User: The target is a bacterial SUI1 domain-containing protein.

Target sequence: MSEIFFSTDPRFCSHCKHIPCICNRLGAPKKQTEPVRVRFAKNAKGSGMTLVERLPLHPEGKEELLKKLKKSLGCGGTVKEGRLEIQGEKKQQTAALLEKEGYKVRVL

Starting nanobody, numbered sequentially like the target: QVQLQESGGGLVQAGGSLRLSCAASGRIDSDWEIGWFRKAPGKEREFVAAIELKYGYEYYADSVKGRFAFSRDNAKNTVYLQMNSLKPEDTAVYYCVAADYEDFDYDYLYDNSYWGQGTQVTVSS

The two are predicted to dock like this:
């Protein structure tokens, strides 16, 4: 795993942790510094969702990826605080789809 | 600047229950996760559970899912982990950990994380 850097450089990207940013507008970047993180969360109401975190994508890329995942999984979802929230307990199915899209993925 | 104190460990028979507490002193940002890792002799450190302070999202390792549950006392700045249906495999030193969610990782935590001193949980057959 790469060493974390603190930086005041205005080109520093908090998503991919590079100077300059290597996030793509769409699709997986050629170089991914850390895996996309997939984990299952219970929300405050006790229902469950699958979270996709550390996506190296600009916001429009995140929305496009979410559309693909929702179609393939047959469920709802949203982008919130830079993470994808997918309805239900779908860690493995989501990880498989992300790997087909070219991302390195870590399921937690 | 942040200090974490675990309590509630002990010796319990298999099938029993314990409640761990993690009291935080100092400044905790709402963007942080507070959670639990455990270390058993001869095994690598293992993620157990975590809660996001901002949204209340809870995360559980597959090995404890359905058996362990969080609760919080916001007035006391304390999170609790209720551990039910305990098994001998749950025997370990349990550490409370607090960090920004970007630093909360199973394999490596940077200097931005804060750890308690640990509390022993022993589950006898």

Reply: All structures and binding effects here are computed predictions; none is measured.

User: Binder E58 makes a backbone-to-backbone hydrogen bond with target K42, while binder Y110 has no steady contact. Rate E58K/Y110F as positive, negative, or null for affinity.

Reply: Strongly negative, most likely. No reliable pose emerges. A lysine near target K42 may be repelled, though the two mutations can't be separated.

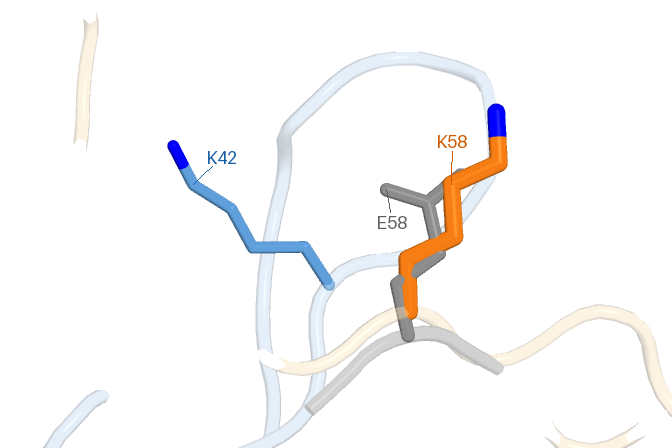
E58K beside target K42, with the old side chain gray, the new one orange and the target blue. Each close-up shows one of several predicted models, with close polar atoms joined by dashes; some don't hold up in repeat predictions, and the text doesn't count them.

User: Binder D107 forms a salt bridge with target R106. Is E58D/D107Y, which also revisits the K42 contact, worth pursuing for binding?

Reply: No, it is predicted to bind far worse, with no dependable placement. Tyrosine cannot keep that salt bridge, and the shorter acid at 58 may also matter.

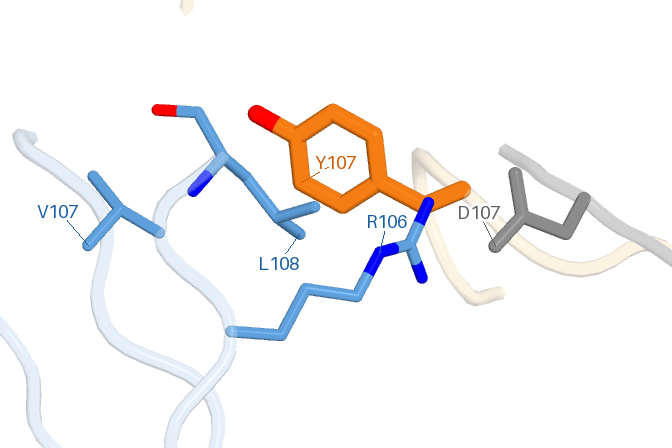
D107Y overlaid on the template's pose, near target R106, V107 and L108.

User: Binder Y59 rests against target R39, F40, A41 and L51 and hydrogen-bonds to R39. Binder F104's backbone bonds to target R37. Would you expect Y59G/F104L to help engagement?

Reply: No, it should hinder it severely. The model finds no convincing complex. Removing the broadly buried ring at 59 is the likelier cause.

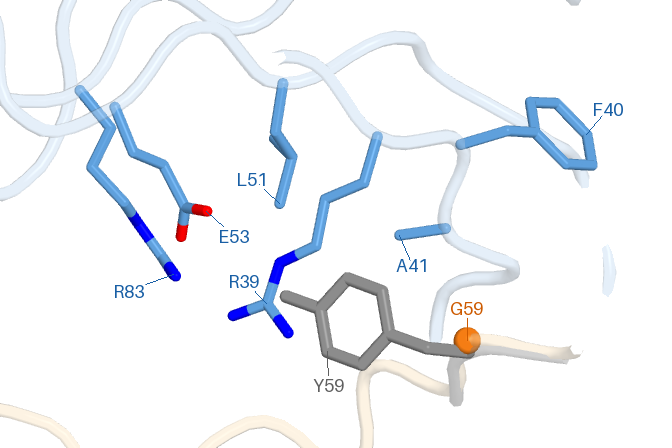
Y59G overlaid on the template's pose, near target R39, F40, A41 and L51.

User: Binder Y55 lies against target K80 and E81, hydrogen-bonding to E81; Y110 has no stable partner. How does Y55F/Y110D rate?

Reply: Positive, most likely, and it becomes the template. F55 keeps the packing without the hydrogen bond, and binder Y101 gains a backbone bond to target R37. D110 makes no lasting contact, but its charge may suit this basic surface.

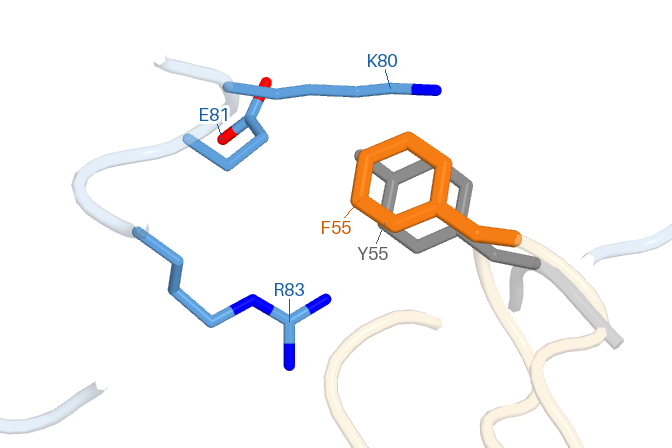
Y55F with target K80, E81 and R83.

User: Binder E52 pairs with target R83 and sits near target E53, while N112 has no steady contact. Is E52K/N112Y worth pursuing?

Reply: No, predicted binding is far worse, and the pose becomes uncertain. Lysine probably turns attraction to the nearby target arginines into repulsion.

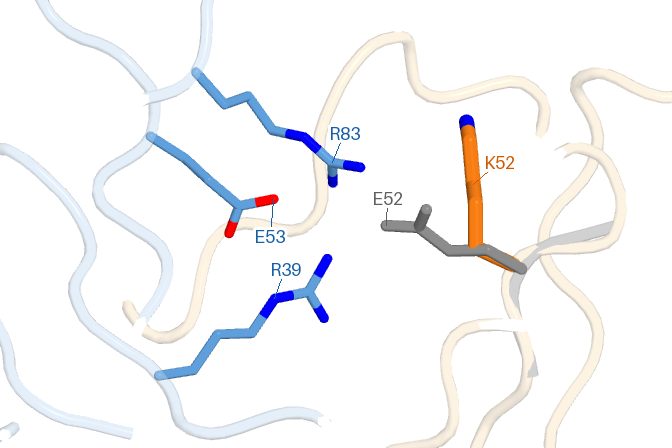
E52K overlaid on the template's pose, near target R39, E53 and R83.

User: Binder E33 salt-bridges to target R39. Binder Y101 leans on target R83 and bonds through its backbone to R37. Should E33W/Y101E help?

Reply: No, it should hinder engagement. W33 only grazes R39, and E101 finds no stable partner. Losing either the charge pair or the tyrosine's contacts could be responsible.

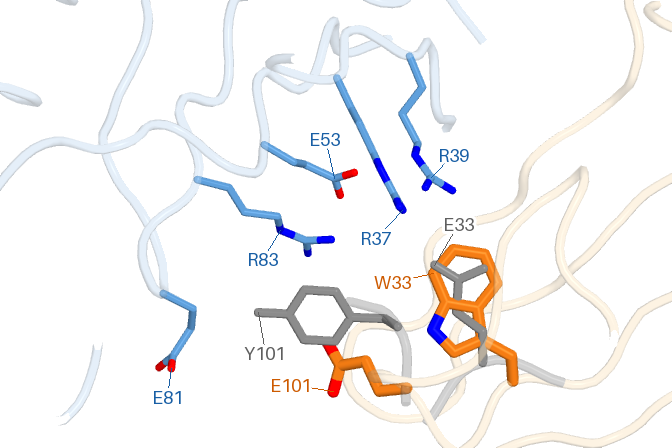
Y101E and E33W with target R37, R39 and R83.

User: Rate Y101Q/S113A, which replaces that same tyrosine and a binder serine with no steady contact.

Reply: Likely positive, so this is the new template. Q101 hydrogen-bonds to target E53, while A113 stays uninvolved. A neutral amide may suit this mix of charges, as it can both donate and accept hydrogen bonds.

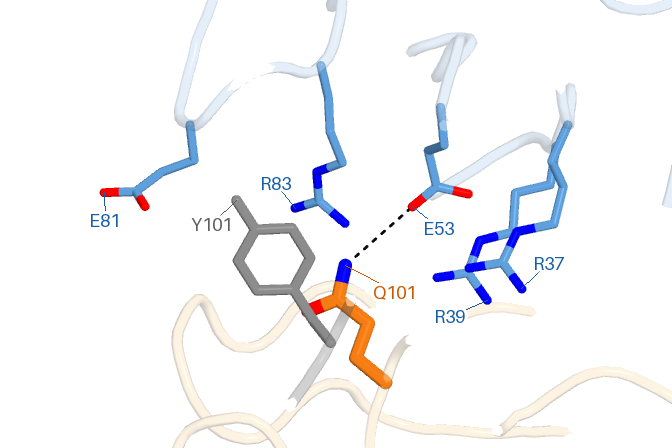
Y101Q with target R37, R39, E53 and R83.

User: Binder G56 brushes target K42, N43 and A44, and Y59 covers the R39 to A41 strand and L51. Is G56Y/Y59M worth pursuing?

Reply: No, it is expected to bind worse. Y56 makes only glancing contact, M59 keeps just A41, and binder F104's bond to target R37 disappears. A flexible chain probably covers this patch less well than a ring.

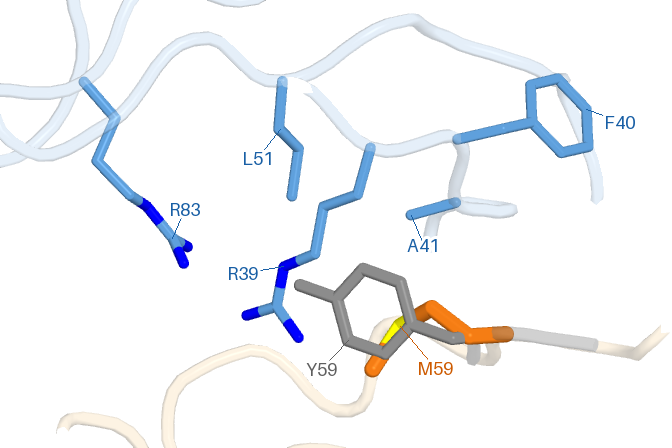
Y59M with target R39, F40, A41 and L51.

User: Binder E102's backbone bonds to target R54, and binder D105 forms salt bridges with target R37, R54 and R106. Would E102T/D105T help?

Reply: No, it should be a major hindrance. Both threonines merely skim the target, and F104 loses its backbone bond. This arginine cluster seems to need negative charge, although neither acid is tested alone.

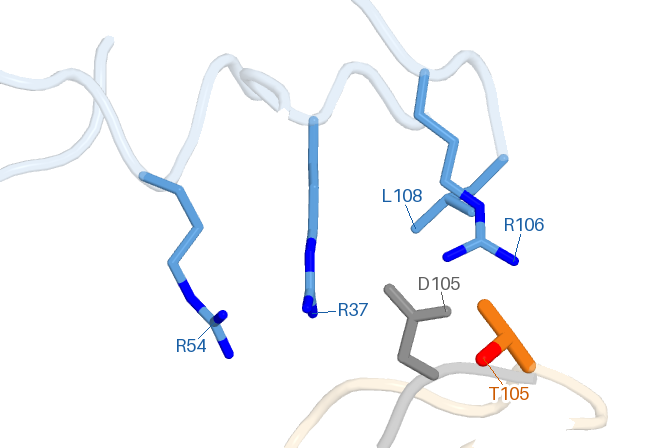
D105T with target R37, R54, R106 and L108.

User: Binder Y108 lightly touches target E34 and R54, and G56 lightly touches target K42 to A44. What is your rating for G56L/Y108N?

Reply: Positive, most likely, and both mutations join the template. L56 still only brushes the target, and N108 has no steady contact. Binder Y57 gains packing on target R83 while Y59 loses F40. These contacts don't clearly explain the gain.

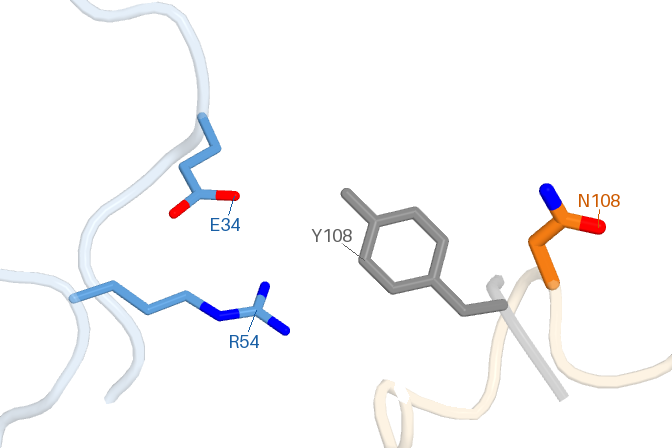
Y108N with target E34 and R54.

User: Binder L56 grazes target K42 and A44, and Q101 now grazes target R37, R39, E53 and R83. Is L56G/Q101Y worth pursuing?

Reply: No, the prediction is weaker binding. G56 touches only lightly, and Y101 regains its backbone bond to R37. The result supports keeping leucine and glutamine, without showing which matters.

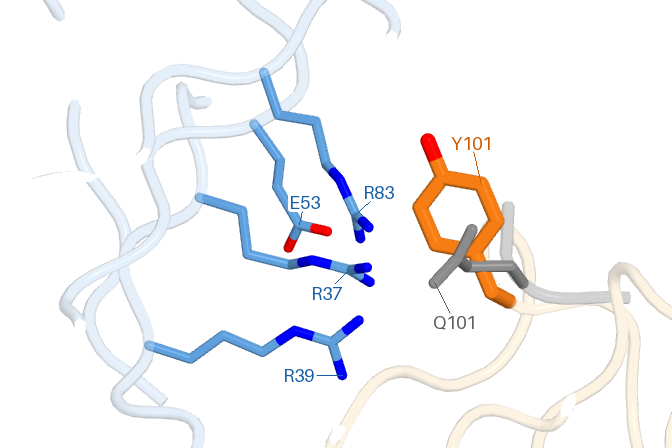
Q101Y with target R37, R39, E53 and R83.

User: Binder Y57 nestles among target A41, N43, M49, L51, R83 and E85, hydrogen-bonding to K80 and E85. Y59 holds target R39, A41 and L51. Do you expect Y57R/Y59L to help?

Reply: No, it should hurt greatly, and no trustworthy pose remains. Both rings are gone, and arginine probably fits poorly in a partly hydrophobic site flanked by target K80 and R83.

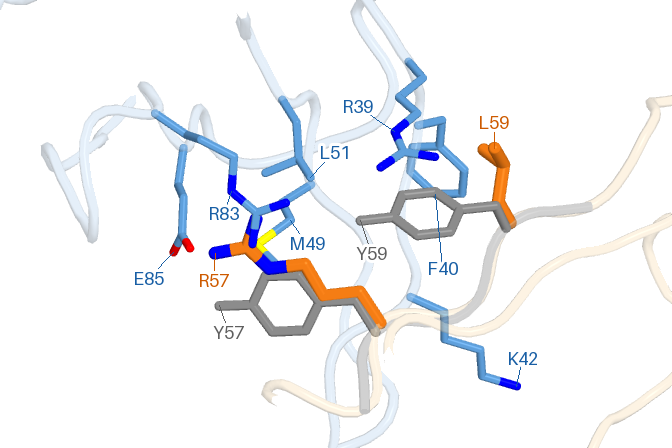
Y57R and Y59L overlaid on the template's pose, near target R39, M49, L51, R83 and E85.

User: Rate S30R/Y59L, which pairs the same Y59 mutation with one at a binder serine lacking steady contact.

Reply: Very negative, in all likelihood. R30 finds no partner. L59 touches target R39 and A41 but loses L51 and the hydrogen bond, suggesting that leucine is too small or the wrong shape.

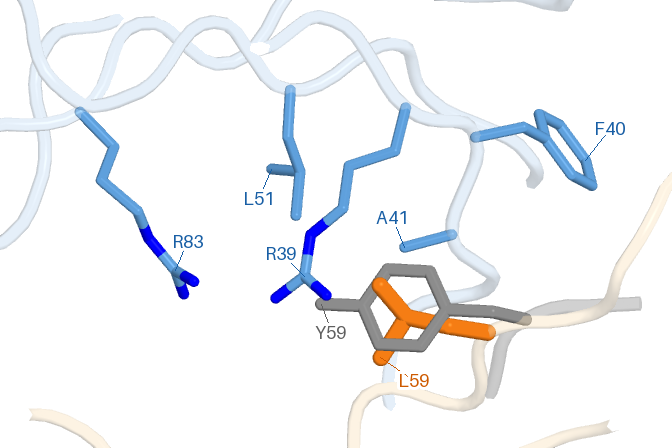
Y59L with target R39, A41 and L51.

User: Y59's hydroxyl can bond to target R39, and F104's backbone bonds to target R37. Is Y59F/F104E worth pursuing?

Reply: No, modelled binding is worse. F59 packs against target R39, F40, A41 and L51 without the hydrogen bond, while E104 has no stable contact. Either lost bond might account for it.

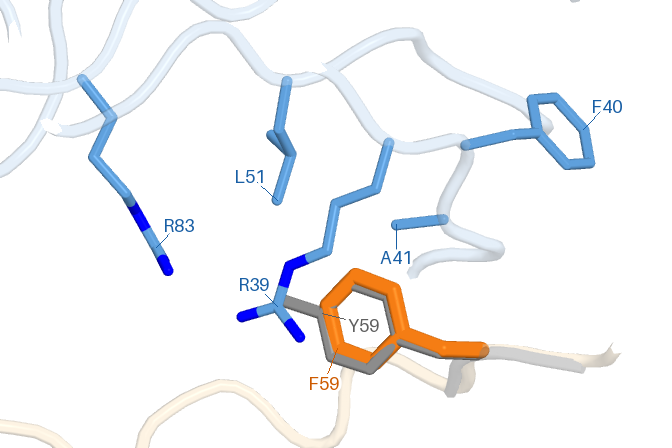
Y59F with target R39, F40, A41 and L51.

User: Would L56K/Y59F help? It alters the leucine skimming target K42 and A44, along with that same tyrosine.

Reply: No, predicted engagement is about the same, so the template stays. K56 touches only lightly, F59 again covers the patch, and binder Q101 bonds to target E53. Unless lysine compensates, the hydroxyl is dispensable, which points to F104E in the previous variant.

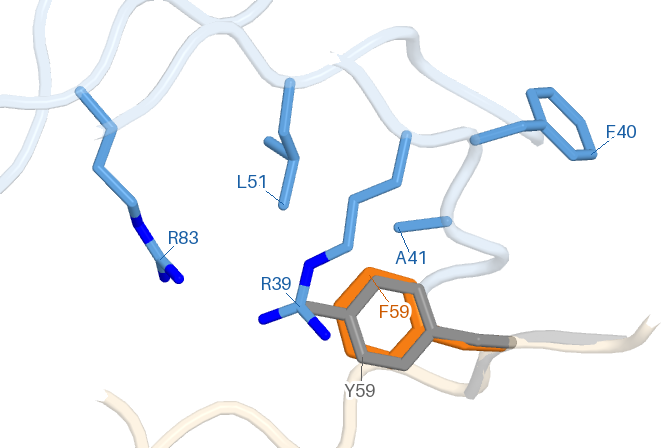
Y59F beside target R39, F40, A41 and L51.

User: Binder F55 rests on target K80 and E81, and D107 packs and pairs with target R106. Rate F55Y/D107E.

Reply: Negative, most likely. Y55 restores the hydrogen bond to E81, and E107 keeps the salt bridge, so the contacts don't explain the drop. It agrees with the earlier gain from the F55 variant, though the longer acid could contribute.

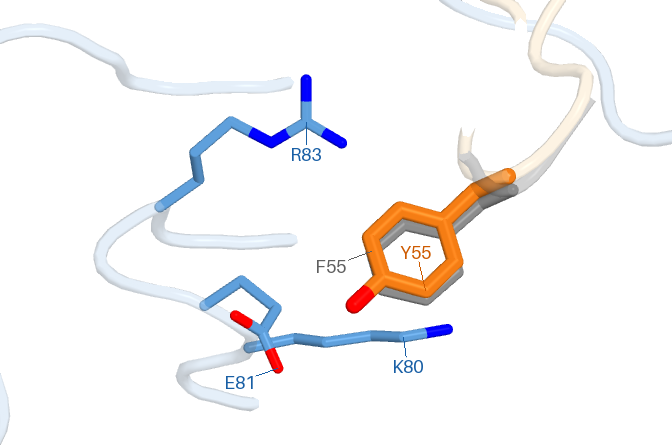
F55Y with target K80, E81 and R83.

User: Binder D31 has no lasting contact, and Y59 lies on target R39, A41 and L51. Is D31S/Y59G worth pursuing?

Reply: No, it should bind much worse. S31 stays uninvolved and G59 just grazes target F40. Binder Y57 loses target R83 and F104 loses target R37, suggesting that the ring at 59 steadies the wider interface.

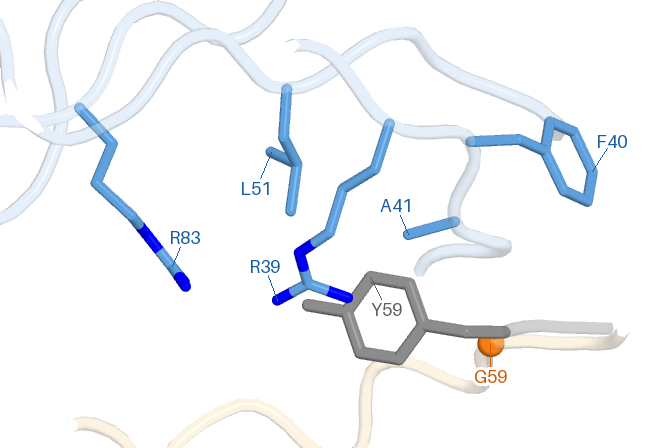
Y59G with target R39, F40, A41 and L51.

User: Binder Y106 packs against target L108, and Y59 against the R39 patch. Would you expect Y59P/Y106Q to help?

Reply: No, it should hinder engagement badly, leaving no credible pose. Proline removes the aromatic ring and may distort the binder's strand, while glutamine offers L108 less hydrophobic surface.

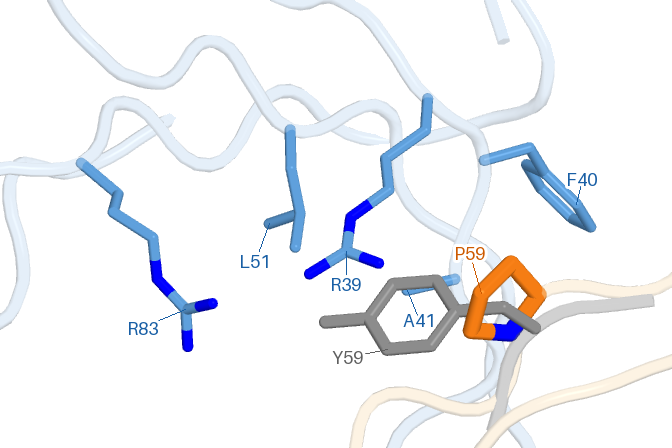
Y59P overlaid on the template's pose, near target R39, F40, A41 and L51.

User: Which design comes out best?

Reply: The template carrying Y55F/G56L/Y101Q/Y108N/Y110D/S113A. It is predicted to bind far better than the start, with moderate confidence in its interface.

Its sequence: QVQLQESGGGLVQAGGSLRLSCAASGRIDSDWEIGWFRKAPGKEREFVAAIELKFLYEYYADSVKGRFAFSRDNAKNTVYLQMNSLKPEDTAVYYCVAADQEDFDYDNLDDNAYWGQGTQVTVSS

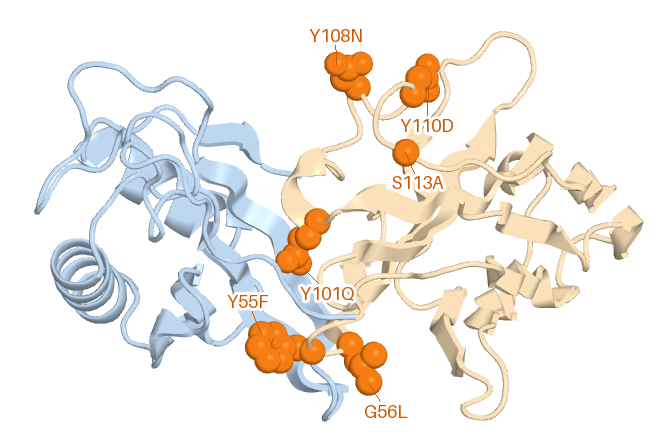
The final complex, with the target pale blue, the binder pale orange and mutated side chains as orange spheres.

User: What does this target want from a binder?

Reply: The predictions favor aromatic rings in CDR2, surrounded by acids that meet the target's arginines. Binder Y57 fills the site around target M49, L51 and E85, position 59 takes tyrosine or phenylalanine over target R39, A41 and L51, and F55 rests on target K80 and E81. Between the rings, binder E58 pairs its backbone with target K42.

For charge, they favor binder E33 facing target R39, E52 facing R83, D105 facing R54 and R106, and D107 facing R106. In CDR3, they also favor keeping F104 by target R37 and Y106 on target L108, with a neutral glutamine at 101.

They argue against non-aromatic residues at 59, removing interface acids, and placing positive charge at 52, 57 or 58. Restoring a hydrogen bond does not guarantee a predicted gain. Because the mutations come in pairs, each single-position preference remains an inference.